Engineer: A lysine sits on a helix of our target, the putative type IV secretion lipoprotein VirB7 from Sphingobacterium, and several side chains of our nanobody gather around it.

The target sequence is MKKSIFFLLVALALASCQSKEGKIFSFVEDFNNSEIVNPLIKQSKAYYINKREANIDFIFNAEDSVITNDILKKSFSSILGQVINAHPDLNTLVNDGVIFNLRIFNQFGTKVIESPLNKDNIKDLNVF

The starting nanobody is EVQLVESGGGLVQAGGSLRLSCVASGINVRKGTLAWYRQPPGNERDWVATIVQDDTYYADSVKGRFTVSRDNAKNTLYLQMNSLEPEDTATYYCWDFIFNIWGQGTLVTVSS

This is the structural model for those sequences.
Amino acid sequence: MKKSIFFLLVALALASCQSKEGKIFSFVEDFNNSEIVNPLIKQSKAYYINKREANIDFIFNAEDSVITNDILKKSFSSILGQVINAHPDLNTLVNDGVIFNLRIFNQFGTKVIESPLNKDNIKDLNVF
Amino acid sequence: EVQLVESGGGLVQAGGSLRLSCVASGINVRKGTLAWYRQPPGNERDWVATIVQDDTYYADSVKGRFTVSRDNAKNTLYLQMNSLEPEDTATYYCWDFIFNIWGQGTLVTVSS
């Protein structure tokens, strides 16, 4: 048997064996390289934590005084629904048992919301 | 595609009432963070009112006179304007915070 065929078969087998941890790393990389889903988001960034957890941070640039902390808190599920719809792998990983710690910061760097996204609550938050 | 379309503007006498509508497509009004803004002639856009979940917020200049509401079955945001004054003359815009989308506006003229 030719060695080139053997190496191709091994390469195909390795490509199909992506671990859950590898899928989290791929999500984090893809999220951080993707377009921000809402122009009022100044910055968003995902962080790998461990094989069961990652963080996603959102910093809003709401210089208009009408976008208050209270409005951000009340808009959170809709903002999250927008993110989930733009990143379907997020839904897949959460249903596989990964917890994403979601953190929203206002334009002054104050953390307004921190909430886990997990299998138990993702359905209620993905309302789009 | 997300789209917001305002209607219901027109000419009204001071002290009168008018209801504006903003019909949404591509988003669910029930789950949105939606606002009314207005642009008086020759001026910048000013915030008027916001609705998110069951909560409403108003600029001081319109409190007690204007009421924002929505009809989820028609996917429509409303602005009920009572006790209108000439200073309320403006083009009124509907805005969605989540998608940062503006309607094209509807003109309200309040005469003396």

Analyst: That lysine is target K74, numbering each chain sequentially rather than by an antibody scheme. The binder's CDR2 meets it, while CDR3 lies across a largely hydrophobic patch nearby. All structures and binding effects here are computed estimates, untested by experiment. Each step is compared with the template, the best design so far.

Engineer: Start with Y57D/F97I/I98V. Binder Y57 hydrogen-bonds to target D70 and K74, F97 lies against target L40, F60, I67, S75 and I79, and I98 meets target N38, S78 and Q82. What happens to binding?

Analyst: It probably deteriorates sharply, and no reliable complex emerges. Removing aromatic rings and placing an acid near target D70 could both cost, but the edits can't be judged separately.

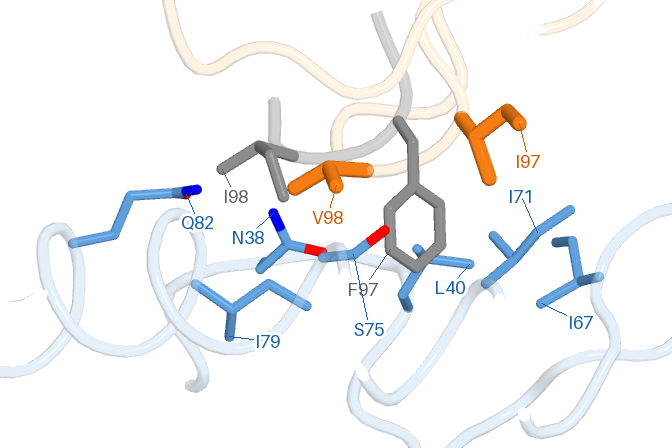
F97I and I98V near target N38, L40, I67 and Q82, with old side chains gray, new ones orange and target residues blue. Here and below, any dashes link polar atoms that lie close in one sampled model; the text counts only contacts that most of the models share.

Engineer: In CDR2, T50 rests on target I71. Does T50V hurt or help?

Analyst: It is predicted to help, and becomes the template. V50 meets target V66, and binder F99 reaches target F128, though binder I98 loses its backbone hydrogen bond to target N38. Replacing a hydroxyl with a methyl plausibly suits these nonpolar neighbors.

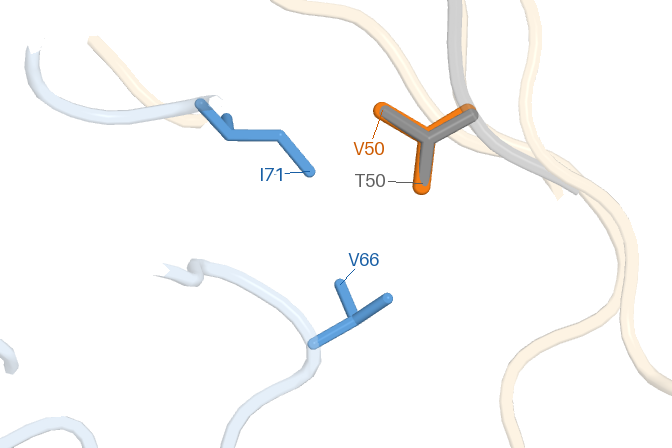
T50V beside target V66 and I71.

Engineer: N100, in CDR3, now touches target N38 and P39. Could N100Y weaken the interaction?

Analyst: Unlikely; it should strengthen it, so Y100 joins V50 in the template. The ring also reaches target L40, probably covering this loop better. Binder I98 regains its backbone bond to target N38 but loses the one to Q82, and binder F99 leaves target F128.

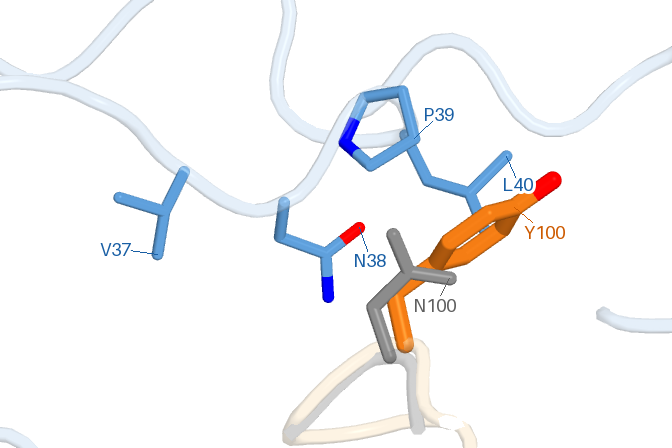
N100Y at target N38, P39 and L40.

Engineer: With Y100 lying over target N38, P39 and L40, would you keep Y100H or drop it?

Analyst: Drop it; predicted binding suffers badly, with no dependable placement of the binder. Histidine is aromatic too, but its smaller, more polar ring may cover proline and leucine less well.

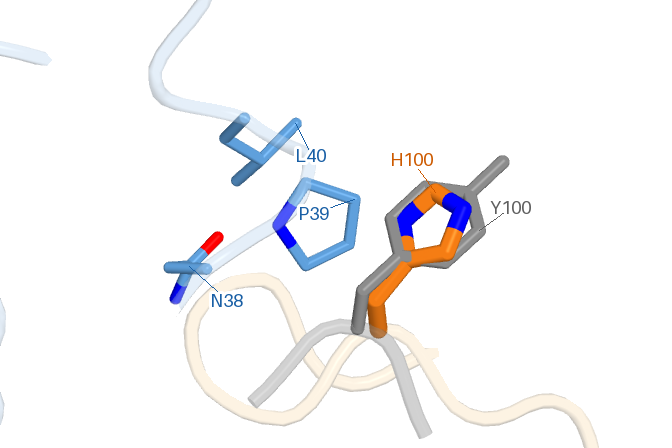
Y100H against target N38, P39 and L40.

Engineer: Q53, in CDR2, leans on target K74 and hydrogen-bonds to its backbone. What is the impact of Q53L?

Analyst: Computed binding strength decreases greatly, so the template keeps Q53. Leucine still touches target K74 but cannot make the hydrogen bond. That is a visible loss, though it needn't be the cause.

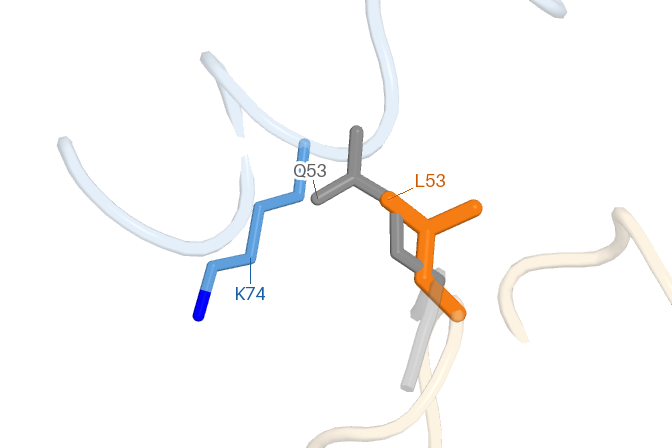
Q53L next to target K74.

Engineer: Suppose I order Q53E, changing that same partner of target K74. Does it bind better or worse than the template?

Analyst: Neither; the prediction is about the same, and Q53 stays. Glutamate only grazes target K74 and S77. It gives up the hydrogen bond too, so that loss alone doesn't explain the leucine result.

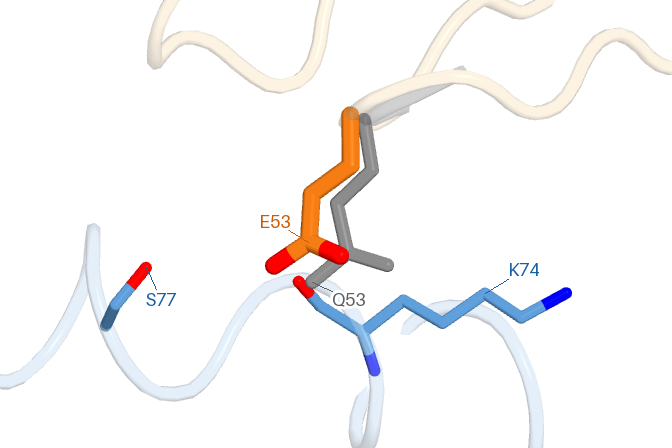
Q53E near target K74 and S77.

Engineer: F97, in CDR3, sits among target L40, F60, I67, L72 and S75, its backbone bonded to N38. What happens with F97V?

Analyst: Binding probably stays level, and the template keeps F97. Valine retains the backbone bond and target I67. Binder I98 picks up target F60 and S75, and binder F99 reaches target N85, while binder K31, W95 and Y100 lose contacts. The loop seems to compensate by rearranging.

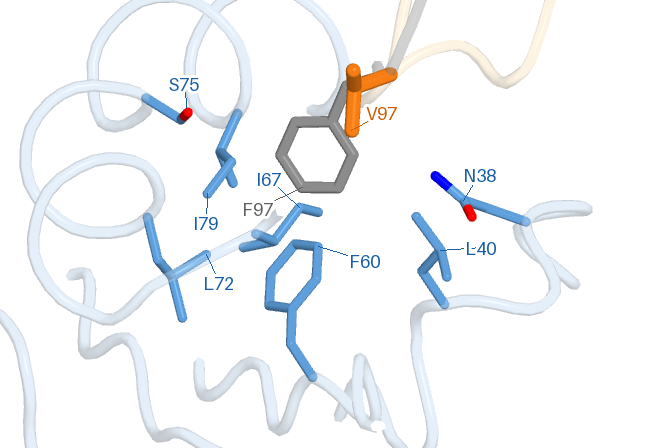
F97V among target N38, L40, F60, I67, L72 and S75.

Engineer: G32, in CDR1, just brushes target S78, Q53 bonds to target K74, and D55 forms a salt bridge with that lysine. Does G32V/Q53R/D55N hurt or help?

Analyst: It hurts heavily in the prediction, leaving no trustworthy complex. Removing an acid and adding a positive charge beside target K74 looks unfavorable, but the bulk added at binder position 32 could also matter.

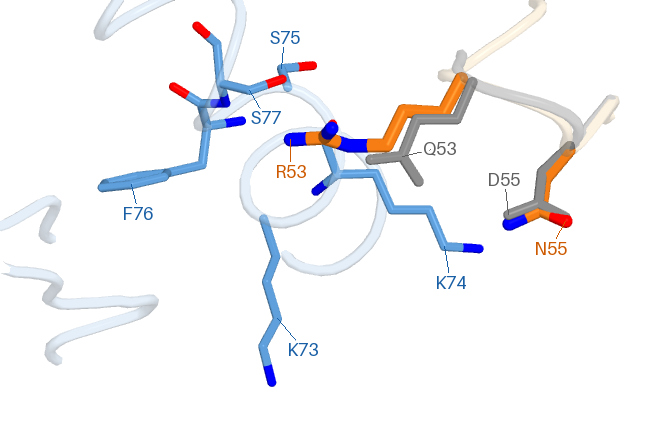
Q53R and D55N near target K73, K74 and S77, with the variant laid onto the template's pose.

Engineer: Back to Y100, on target N38, P39 and L40. Could Y100I weaken the interaction?

Analyst: Yes, it likely weakens it a great deal, and the binder finds no convincing position. Hydrophobicity alone seems insufficient; a branched side chain may fit this loop less well than a flat ring.

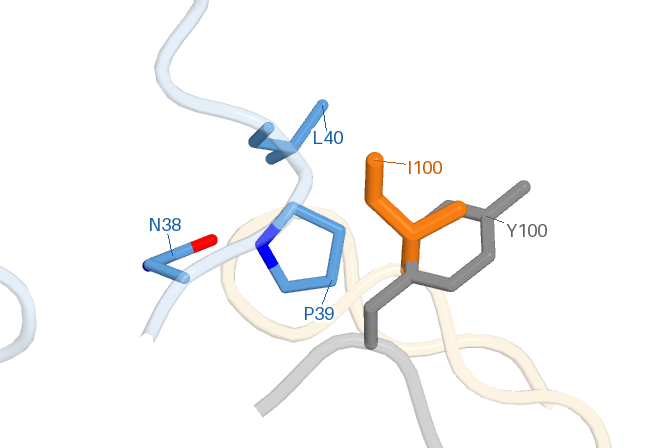
Y100I beside target N38, P39 and L40.

Engineer: K31, in CDR1, touches target V127 and F128, and its backbone bonds to target S78. Keep K31L or drop it?

Analyst: Either way; predicted binding doesn't shift, so K31 remains. Leucine preserves the backbone bond and the contact with target V127, though not F128. The positive charge appears dispensable.

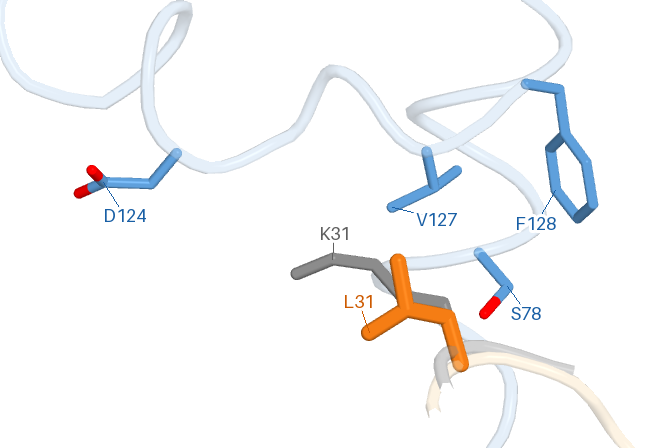
K31L near target S78, V127 and F128.

Engineer: What is the impact of F97Y, where F97 nestles among target L40, F60, I67 and L72?

Analyst: Modeled binding strength falls steeply, without a credible complex. The added hydroxyl may be crowded or buried without a partner. This pocket seems to accept a smaller nonpolar group more readily than a longer, polar one.

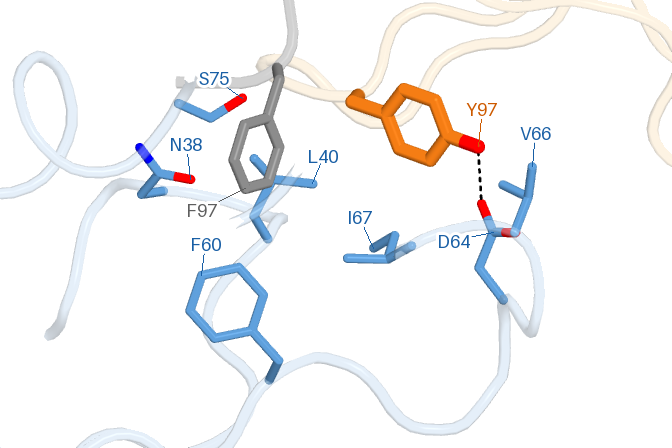
F97Y among target L40, F60, V66 and I67.

Engineer: V52, in CDR2, rests against target K74. If I order V52A, is it better or worse than the template?

Analyst: Much worse; expected binding drops, and the binder's placement becomes uncertain. Alanine may be too small to fit snugly against the hydrocarbon part of that lysine.

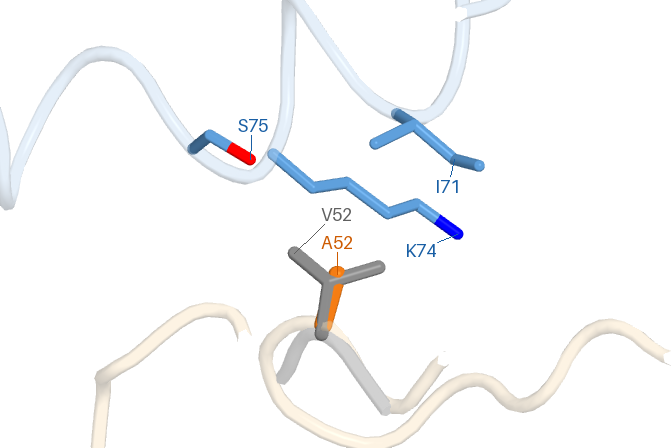
V52A by target I71, K74 and S75.

Engineer: What happens with K31E, replacing the lysine that meets target S78, V127 and F128?

Analyst: Binding probably deteriorates severely, and no reliable arrangement appears. Since leucine is tolerated, the new negative charge is the likelier problem, perhaps because target D124 is nearby.

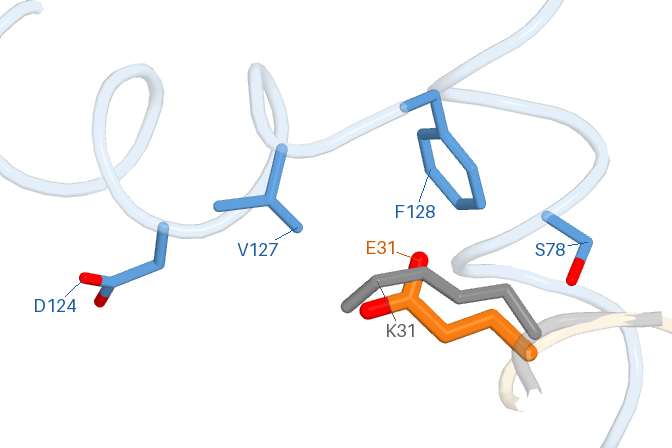
K31E near target S78, D124, V127 and F128, with the variant laid onto the template's pose.

Engineer: Does Y100T hurt or help, in place of the ring on target N38, P39 and L40?

Analyst: It is predicted to hurt greatly, with no well-defined complex. Threonine has a hydroxyl but probably lacks the reach. Size can't be everything, since the original asparagine does allow a modeled complex.

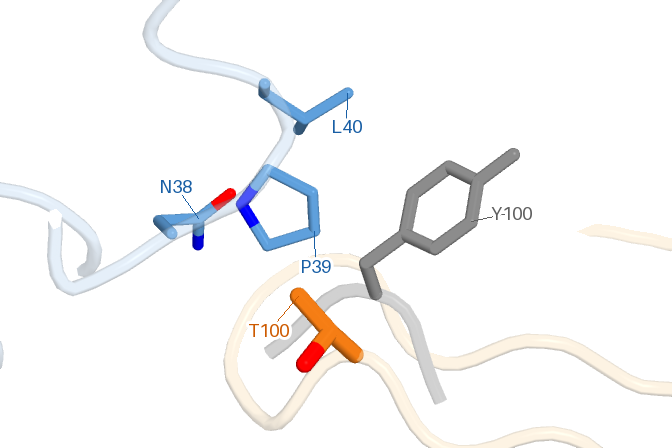
Y100T at target N38, P39 and L40.

Engineer: Could K31F weaken the interaction, given K31's contacts with target S78, V127 and F128?

Analyst: Unlikely; it should stay similar, and the template is unchanged. Like leucine, phenylalanine keeps the backbone bond to target S78 and touches V127 but not F128. The ring apparently adds nothing useful.

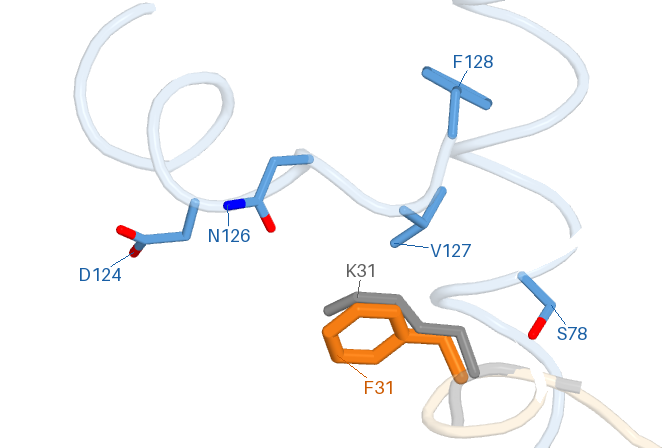
K31F near target S78, V127 and F128.

Engineer: T33, in CDR1, hydrogen-bonds to target S75, F97 fills the pocket by target F60, and Y100 covers target P39. Keep T33D/F97A/Y100S or drop it?

Analyst: Drop it; computed binding suffers heavily, and no dependable pose results. Stripping both rings while adding a charge near the interface could explain that, though no edit is isolated.

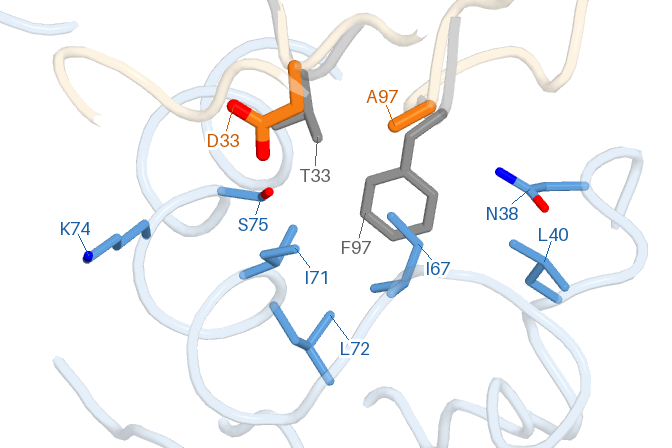
F97A and T33D near target L40, I67, L72 and S75, with the variant laid onto the template's pose.

Engineer: G32 skims target S78, Q53 bonds to target K74, and I98 lies on target S78, I79 and Q82, its backbone bonded to N38. What is the impact of G32S/Q53L/I98V?

Analyst: Predicted binding strength increases, and all three edits enter the template. S32 still skims target S78, L53 rests on target K74 without the hydrogen bond, and V98 keeps isoleucine's contacts. Binder K31 loses its backbone bond to target S78, and binder V50 loses a contact with target I71. These contacts don't explain the gain. Q53L alone fares far worse, so context seems to matter, but neither companion can be credited individually.

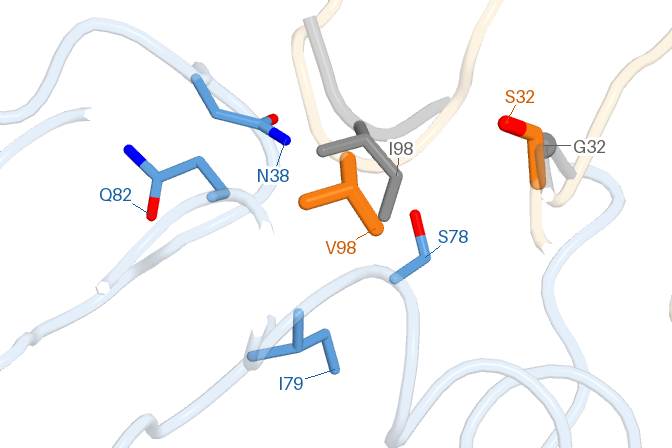
I98V and G32S near target N38, S78, I79 and Q82.

Engineer: F97 occupies its pocket by target F60, F99 touches target Q82, and Y100 lies along target N38, P39 and L40. If I order F97V/F99Y/Y100K, is it better or worse?

Analyst: Far worse; predicted binding drops, with no convincing complex. F97V alone is neutral on an earlier template and other replacements of Y100 fare poorly, so Y100K is a suspect, but the blame can't be assigned.

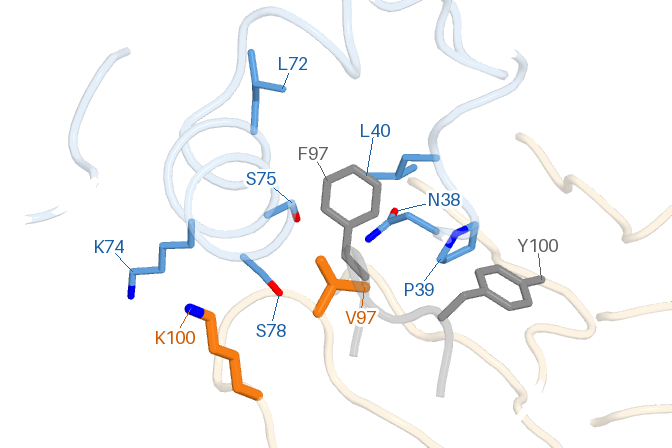
F97V and Y100K near target N38, P39, L40 and L72.

Engineer: V52 now touches both target I71 and K74. What happens with V52F?

Analyst: Binding probably deteriorates sharply, and the binder has no reliable placement. The ring may crowd the target helix. Taken with alanine, this suggests a space sized for valine.

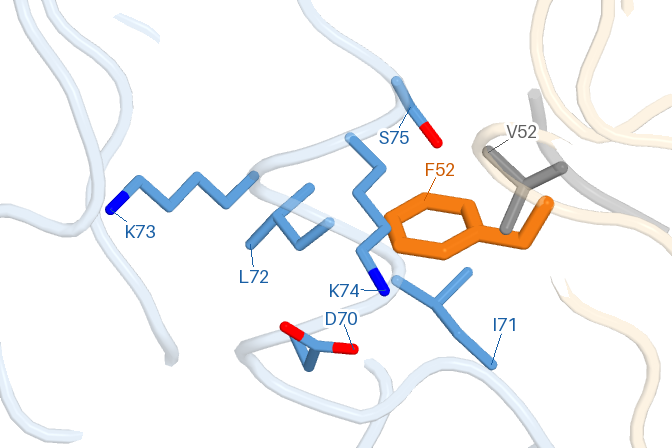
V52F by target D70, I71 and K74, with the variant laid onto the template's pose.

Engineer: Which design comes out best overall?

Analyst: The one carrying G32S/T50V/Q53L/I98V/N100Y. It is predicted to bind far better than the start, with a confidently modeled interface.

Its sequence is EVQLVESGGGLVQAGGSLRLSCVASGINVRKSTLAWYRQPPGNERDWVAVIVLDDTYYADSVKGRFTVSRDNAKNTLYLQMNSLEPEDTATYYCWDFVFYIWGQGTLVTVSS

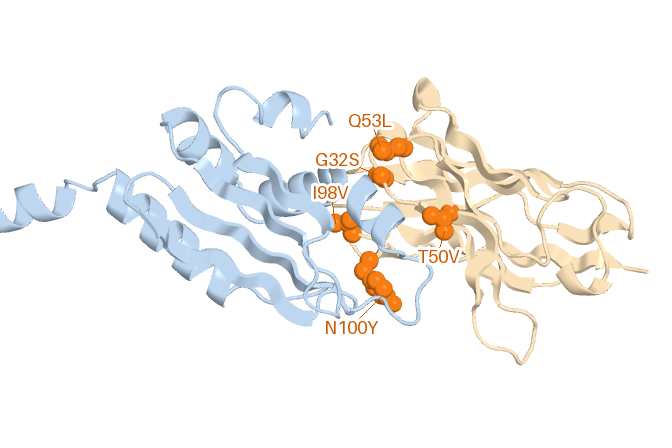
The whole final complex, with the target pale blue, the binder pale orange and side chains that differ from the start as orange spheres.

Engineer: So what does this target want from a binder?

Analyst: The predictions favor nonpolar coverage by CDR3: W95 on target L40 and I67, F97 in the pocket by target F60, and tyrosine at binder position 100 over target N38, P39 and L40. The backbones of binder F97 and V98 bond to target N38.

Along the target helix, they favor valines at binder positions 50 and 52, facing target V66 and the I71 and K74 pair respectively. Binder D55 and Y57 give target K74 its polar partners, and binder T33 bonds to target S75, though none of these is varied alone. Leucine at binder position 53 is favored only alongside S32 and V98.

Binder position 31 accepts lysine, leucine or phenylalanine, but the predictions argue against glutamate there. They also disfavor tyrosine at 97, alanine or phenylalanine at 52, and histidine, isoleucine or threonine at 100.